Scientist: The target is a chemotaxis phosphatase CheX-like domain-containing protein from Granulosicoccus.

Target sequence: MNYQAPEARALSDMLSMIIGGEAKAKVAPALEGDSPDFVAIYINRDDEVVATCCSKLHTAASLGSALSMIPAGGVKSMEEENQISKMALDNFYEVMNIFSSLLMNDKTEHLRLSEVVRDAGKRLKVDNSEEVIFTLELGNYGAGELVFNFT

Starting minibinder: SPRAKRLSELIEKYEGLKIVLAKLERVYEKMKESGADDFQIETAKEHVEGKKEEIKKTAEEIEAV

The predicted pose of the binder on its target:
């Protein structure tokens, strides 16, 4: 069975719980701007990469901050330094861990989150994978994106 | 002092983990209410239990300072 991106409604509901308010994900036809460089890597039982989820600094910092209720001002500070804090990164890892349950169903092979790295080259290549792009509305944190790639 | 700085960092971590746990518990409860499949529910429960263990370990580190 091939893996699939989360349905937009399921992803929106999960993001709303993480944000603690209304959040929304919409499928988009293309990603604008620079390549997302935060890459969550999902592996199967044979340690083969089967999916990746990519985001830009703003999205990773926002989701990581929201999980422990760090306000949007903290995200702005991280952006000014072009660095995610250790706490926000650990929280973002937990968000990506939550997303693993959205990538699986009773018909897919089990997968697990292997790591989150800041390296755009770790994204599964488009010409050998399916790709689904979401644009996000994250309440007080503003706009964001997630890019899912699957083998 | 190095000891006071370490204690302050551990307390901040502990408080942050408690907030994360509360949100993970809400995710777990929402999945049960919405009729998610058993695998998704069990995965969410495992994340809750893992976070509880992190909190316990952090509390032990605070006591050891």
């Amino acid at each position: 069975m091939n893996y699939q991106a989360p349905e937009a409604r399921a992803l929106s509901d999960m993001l709303s719980m993480i944000i603690g308010g209304e959040a929304k994900a919409k499928v988009a036809p293309a990603l604008e701007g620079d390549s997302p460089d935060f890459v969550a890597i999902y592996i199967n039982r044979d340690d083969e990469v089967v999916a990746t989820c990519c985001s830009k600094l703003h999205t990773a910092a926002s989701l990581g901050s929201a999980l422990s209720m760090i306000p949007a001002g903290g995200v702005k500070s991280m952006e000014e330094e072009n660095q995610i804090s250790k706490m926000a990164l650990d929280n973002f890892y937990e968000v990506m861990n939550i997303f693993s349950s959205l990538l699986m169903n009773d018909k897919t092979e089990h997968l697990r989150l292997s790591e989150v790295v800041r390296d755009a080259g770790k994204r599964l290549k488009v010409d050998n994978s399916e790709e689904v792009i979401f644009t996000l509305e994250l309440g007080n944190y503003g706009a964001g994106e997630l890019v899912f790639n699957f083998t | 002092s190095p000891r006071a700085k370490r204690l302050s960092e551990l307390i901040e971590k502990y408080e942050g983990l408690k907030i994360v746990l509360a949100k993970l518990e809400r995710v777990y409860e929402k999945m049960k209410e919405s009729g998610a499949d058993d695998f998704q529910i069990e995965t969410a429960k495992e994340h809750v239990e893992g976070k509880k263990e992190e909190i316990k370990k952090t509390a032990e580190e605070i006591e050891a300072v």

Colleague: Every structure and outcome here is a computed prediction, with no laboratory measurement behind it.

Scientist: Binder I19, in the first helix, rests against target S68 and M69. What does I19V do?

Colleague: Predicted binding is reduced, and no reliable complex emerges. Valine is a carbon shorter and may cover that patch less well.

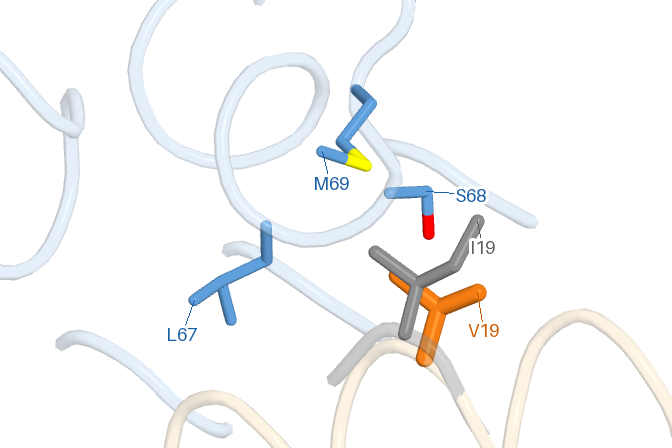
Binder I19V near target L67, S68 and M69, with the old side chain gray, the new one orange and target residues blue. In every panel, a dashed line is a polar contact in that particular model; a bond that most other predictions lack is treated as absent in the text.

Scientist: What about I19M at the same spot?

Colleague: It is expected to hurt, and the binder's placement becomes uncertain. Methionine has the reach, but perhaps not a suitable shape.

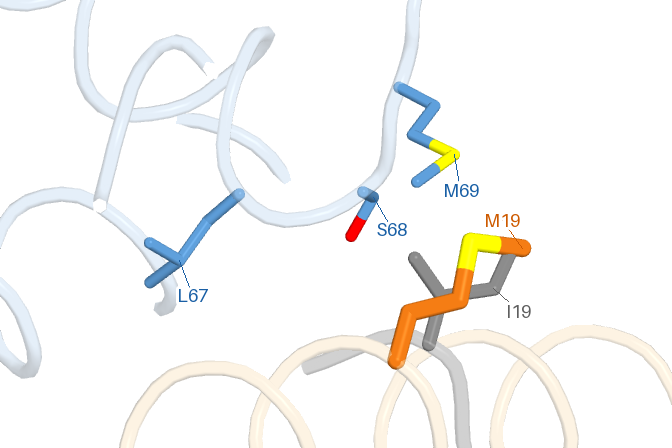
Binder I19M beside target L67, S68 and M69.

Scientist: And I19L, which only moves the branch point?

Colleague: Predicted binding is reduced, again without a dependable pose. In the starting design, hydrophobicity alone seems insufficient here.

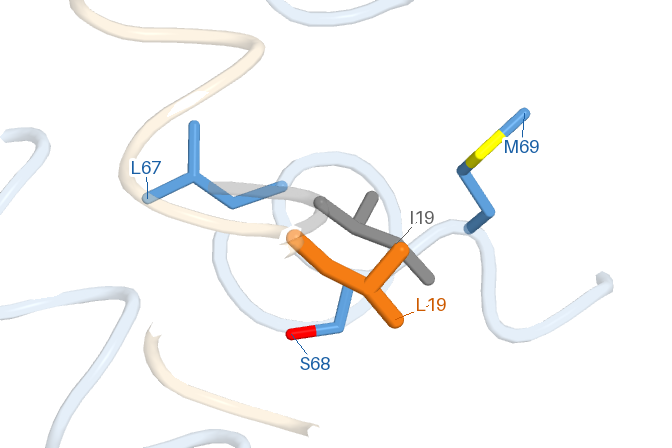
Binder I19L beside target L67, S68 and M69.

Scientist: Binder K51, in the second helix, lies against target E94 and forms a salt bridge with it. How does K51L fare?

Colleague: It is expected to hurt, and the docking is unresolved. Leucine cannot pair with the acid, and may leave E94's repulsion of nearby binder E54 unbalanced.

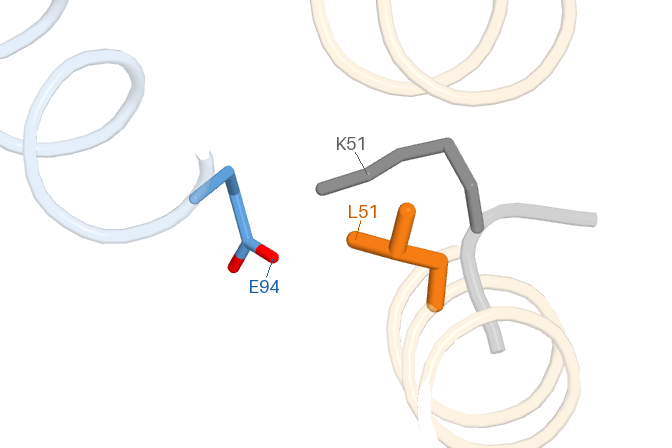
Binder K51L near target E94.

Scientist: Binder K23, in the first helix, hydrogen-bonds to the backbone of target I18 and A66 and leans on L67. What happens with K23M?

Colleague: Predicted binding is reduced, with no trustworthy pose. Methionine resembles lysine's stem but lacks the amino group that probably anchors it to those backbone carbonyls.

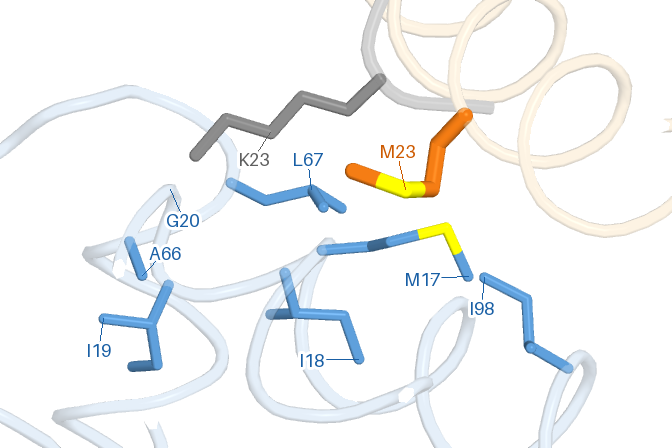
Binder K23M among target residues including I18, A66 and L67.

Scientist: Binder Q40, in the second helix, touches target S101 and hydrogen-bonds to its backbone. What about Q40R?

Colleague: Predicted binding is essentially unchanged. Arginine bonds to the backbone of target S101 and M104 but gives up the packing on S101, perhaps an even trade. The starting design remains the incumbent, our best so far.

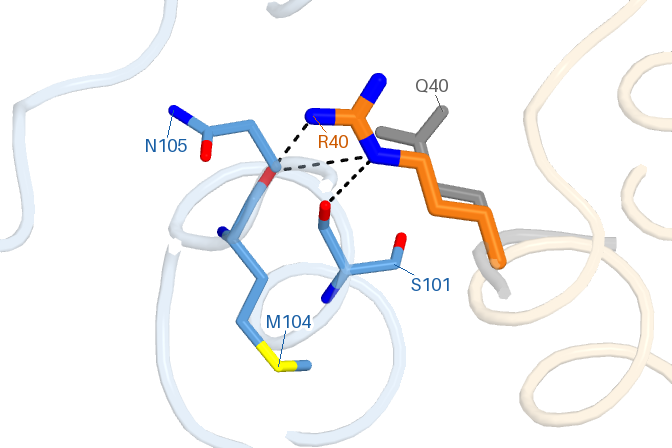
Binder Q40R beside target S101, M104 and N105.

Scientist: Further along that helix, binder H47 sits against target N97. What does H47R do?

Colleague: Predicted binding is greatly improved, making this mutant the incumbent. Arginine still packs against N97, while binder Q40 stops packing on target S101. Those contacts don't explain the gain, though a long, positive hydrogen-bond donor plausibly suits this polar stretch near target E94.

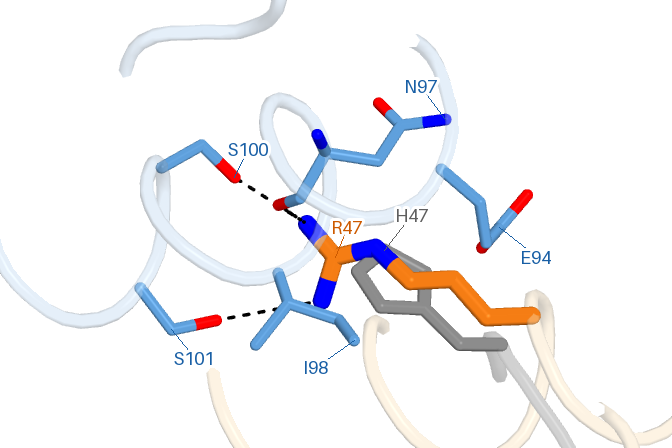
Binder H47R near target E94, N97, I98, S100 and S101.

Scientist: With R47 in place, what about K23W, replacing the lysine that bonds to the backbone of target I18 and A66?

Colleague: It is expected to hurt badly, and no convincing complex forms. Like methionine, tryptophan lacks the amino tip, and its bulk may also crowd the site.

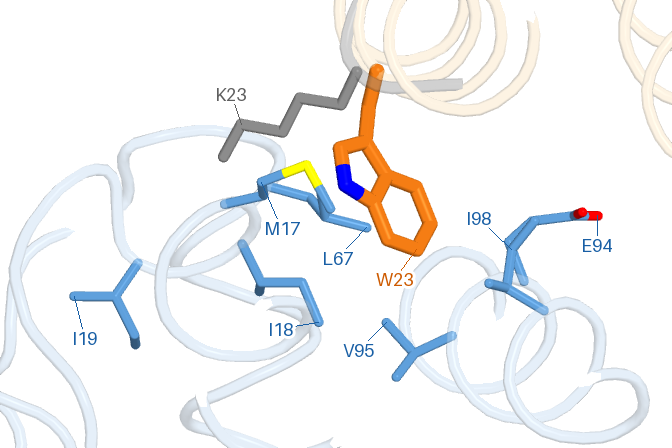
Binder K23W among target residues including I18, L67 and I98.

Scientist: Binder F39, early in the second helix, lies against target M104 and H110. How does F39E fare?

Colleague: Predicted binding is sharply reduced, and the pose is unreliable. Glutamate probably cannot replace a broad nonpolar ring against methionine and histidine.

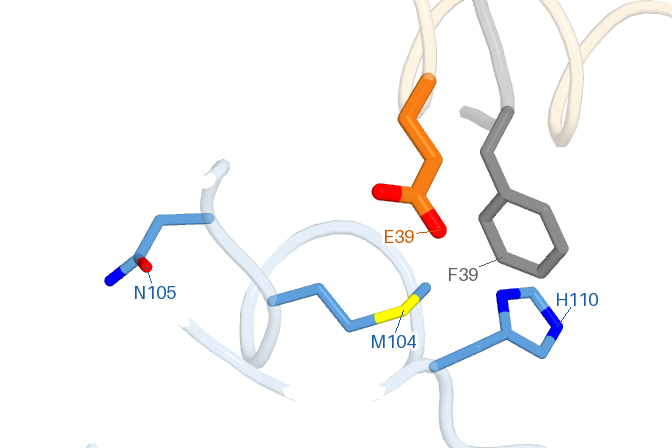
Binder F39E beside target M104, N105 and H110.

Scientist: Binder I19 still touches target S68 and M69. What happens with I19Q?

Colleague: Predicted binding is about unchanged, so the incumbent stays. Glutamine keeps both contacts, though binder K51 stops packing on target E94. So isoleucine isn't indispensable. The contacts don't show why glutamine is tolerated when valine, methionine and leucine are not, but those mutants lack R47, which may make the interface more forgiving.

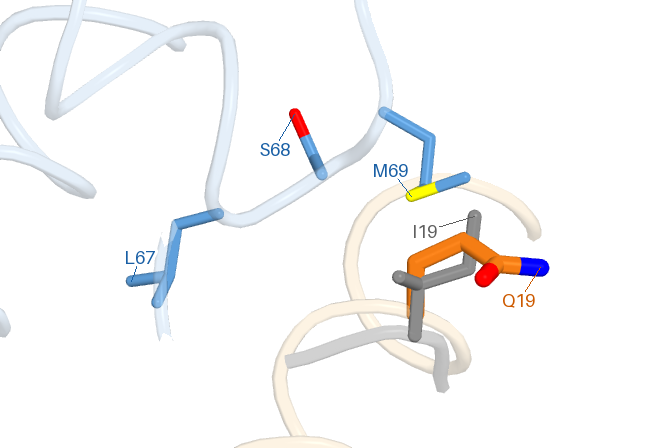
Binder I19Q beside target L67, S68 and M69.

Scientist: Binder E12, in the first helix, only grazes target M87 in the incumbent. What about E12P?

Colleague: It is expected to hurt severely, leaving the docking uncertain. So faint a contact hardly explains that. More likely proline, which has no backbone NH, disrupts the helix.

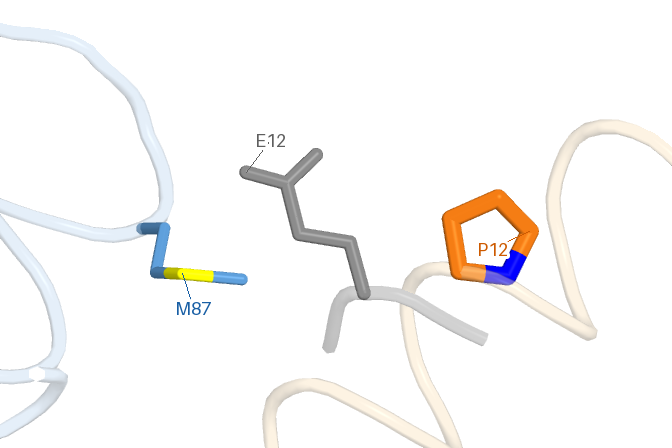
Binder E12P near target M87.

Scientist: What does F39T do to the contact with target M104 and H110?

Colleague: Predicted binding is greatly reduced, with no credible pose. Threonine is uncharged, so its shared outcome with glutamate points to loss of the large ring as the cause.

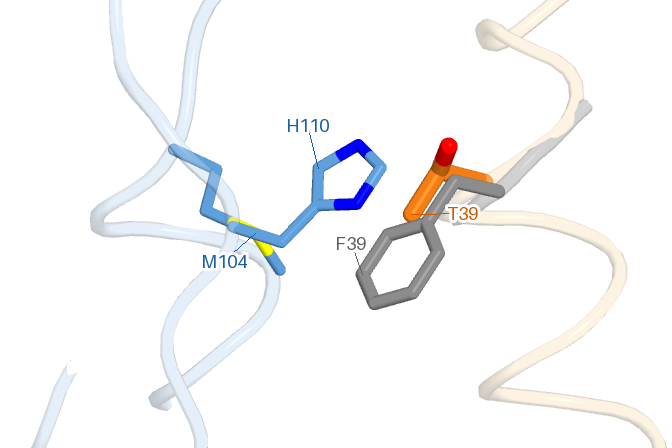
Binder F39T laid onto the earlier design's pose, beside target M104 and H110.

Scientist: Binder G16, in the first helix, just brushes target S68. How does G16A fare?

Colleague: It leaves predicted binding about unchanged and isn't kept. Alanine packs against target M87, so a methyl group fits, but apparently adds little.

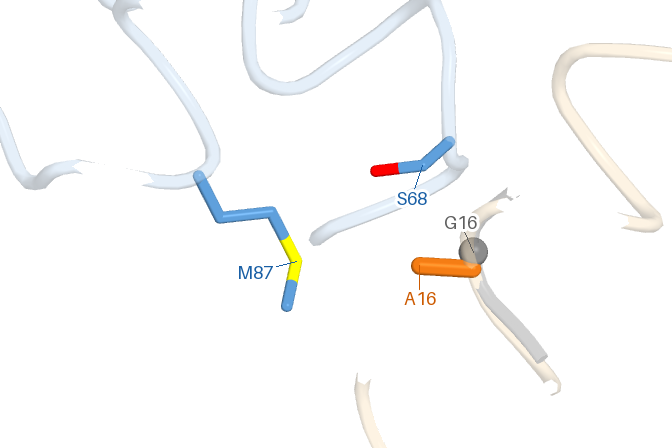
Binder G16A near target S68 and M87.

Scientist: Later in that helix, binder K30 rests on target M17. What about K30F?

Colleague: Predicted binding is improved, and K30F/H47R becomes the incumbent. The ring also rests on M17, probably a better partner for methionine than a charged chain. Elsewhere, binder R47 gains packing on target I98, while binder K51 loses its packing on target E94.

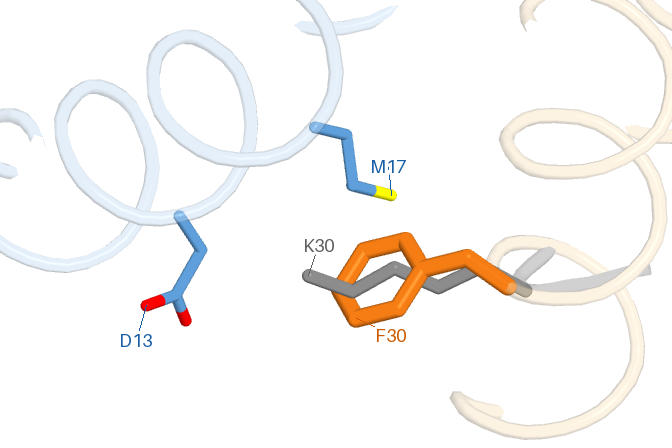
Binder K30F near target D13 and M17.

Scientist: Binder V20, in the first helix, contacts target L67 and S68. What happens with V20A?

Colleague: Predicted binding is effectively unchanged, and valine stays. Alanine packs on target L67 and forms a backbone-to-backbone hydrogen bond with it. Binder K13, G16 and F30 gain contacts with target M87, S68 and M14, respectively, but binder R47 loses its packing on target I98 and its hydrogen bonds to S100 and the N97 backbone. The binder may shift, favoring one helix at the other's expense.

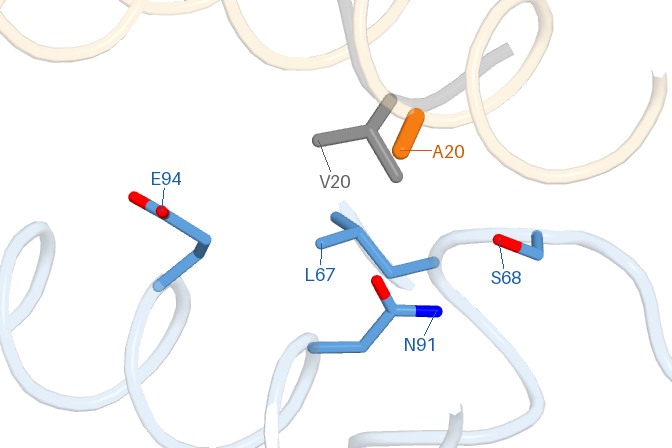
Binder V20A near target L67, S68, N91 and E94.

Scientist: Binder T43, in the second helix, has no stable contact with the target. What does T43Q do?

Colleague: It is expected to help, and joins the incumbent. Glutamine hydrogen-bonds to target S100 and the backbone of L111, partners probably beyond threonine's reach. Binder R47 gives up its bond to S100, while binder D37, in the loop, gains one to target H110.

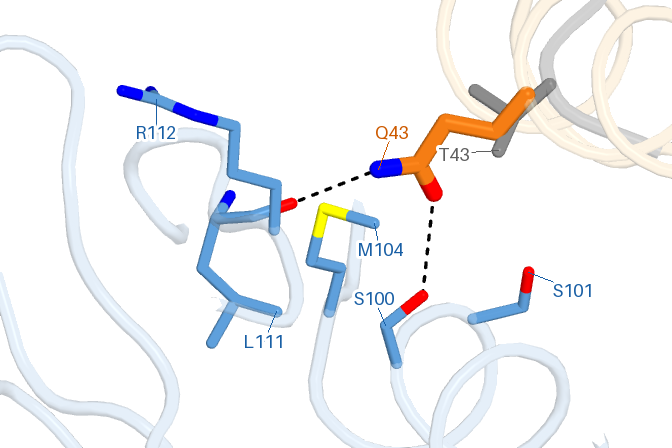
Binder T43Q near target S100, S101, M104, L111 and R112.

Scientist: Binder G50, in the same helix, also lacks a lasting target contact. What about G50A?

Colleague: Predicted binding is about unchanged, so it isn't carried forward. Alanine makes no lasting contact either, and any benefit to the helix doesn't show.

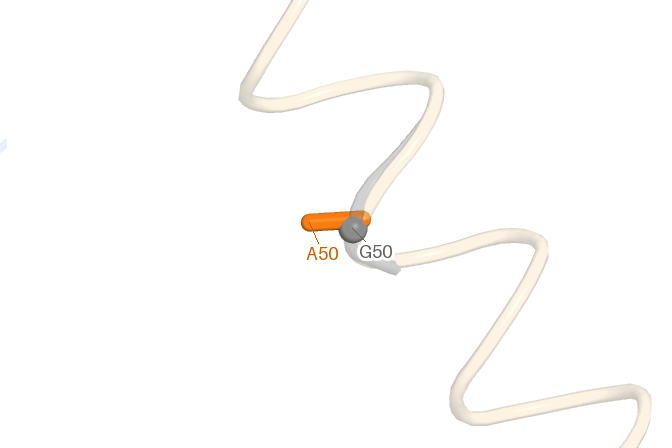
Binder G50A, with no target residue close enough to draw.

Scientist: Binder L24, in the first helix, sits against target E94 and I98. How does L24F fare?

Colleague: Predicted binding is much reduced. Phenylalanine keeps both contacts and adds target L67, but binder Q43 loses its hydrogen bond to target S100. The ring may be too bulky and unseat the second helix, so extra contact need not mean a better fit.

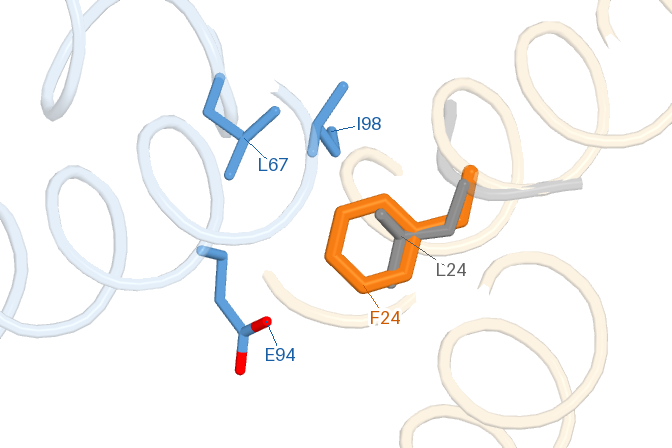
Binder L24F beside target L67, E94 and I98.

Scientist: Which design is best overall?

Colleague: K30F/T43Q/H47R, whose interface is confidently modelled and whose predicted binding is greatly improved over the start.

Its sequence: SPRAKRLSELIEKYEGLKIVLAKLERVYEFMKESGADDFQIEQAKERVEGKKEEIKKTAEEIEAV

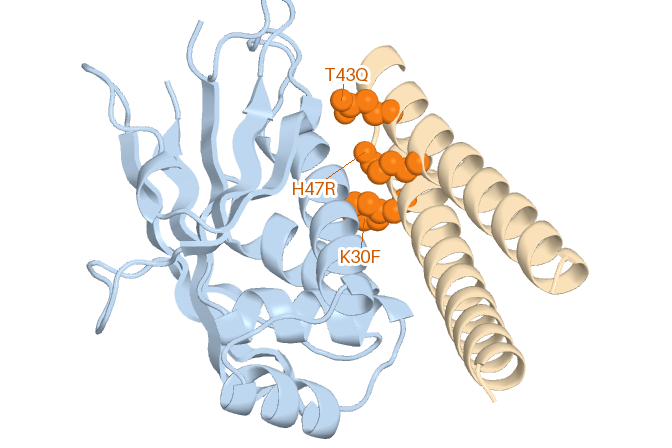
The final complex, with the target pale blue, the binder pale orange and side chains that differ from the start as orange spheres.

Scientist: What does this target want from a binder?

Colleague: On the binder's first helix, the predictions favor lysine at 23 for the backbone of target I18 and A66, leucine at 24 against target E94 and I98, and an aromatic ring at 30 over target M14 and M17. Binder I19 and V20 cover target L67 to M69, with glutamine and alanine, respectively, tolerated once R47 is present.

On the second helix, they favor phenylalanine at 39 against target M104 and H110, followed by long polar side chains: glutamine or arginine at 40 for the target's S101 backbone, glutamine at 43 for target S100 and L111, arginine at 47 along target N97 and I98, and lysine at 51 opposite target E94.

They argue against replacing binder K23 or K51 with hydrophobic residues, removing the ring at 39, adding a bulky ring at 24 or putting proline at 12. Valine, methionine and leucine at 19 are also disfavored, at least in the starting design.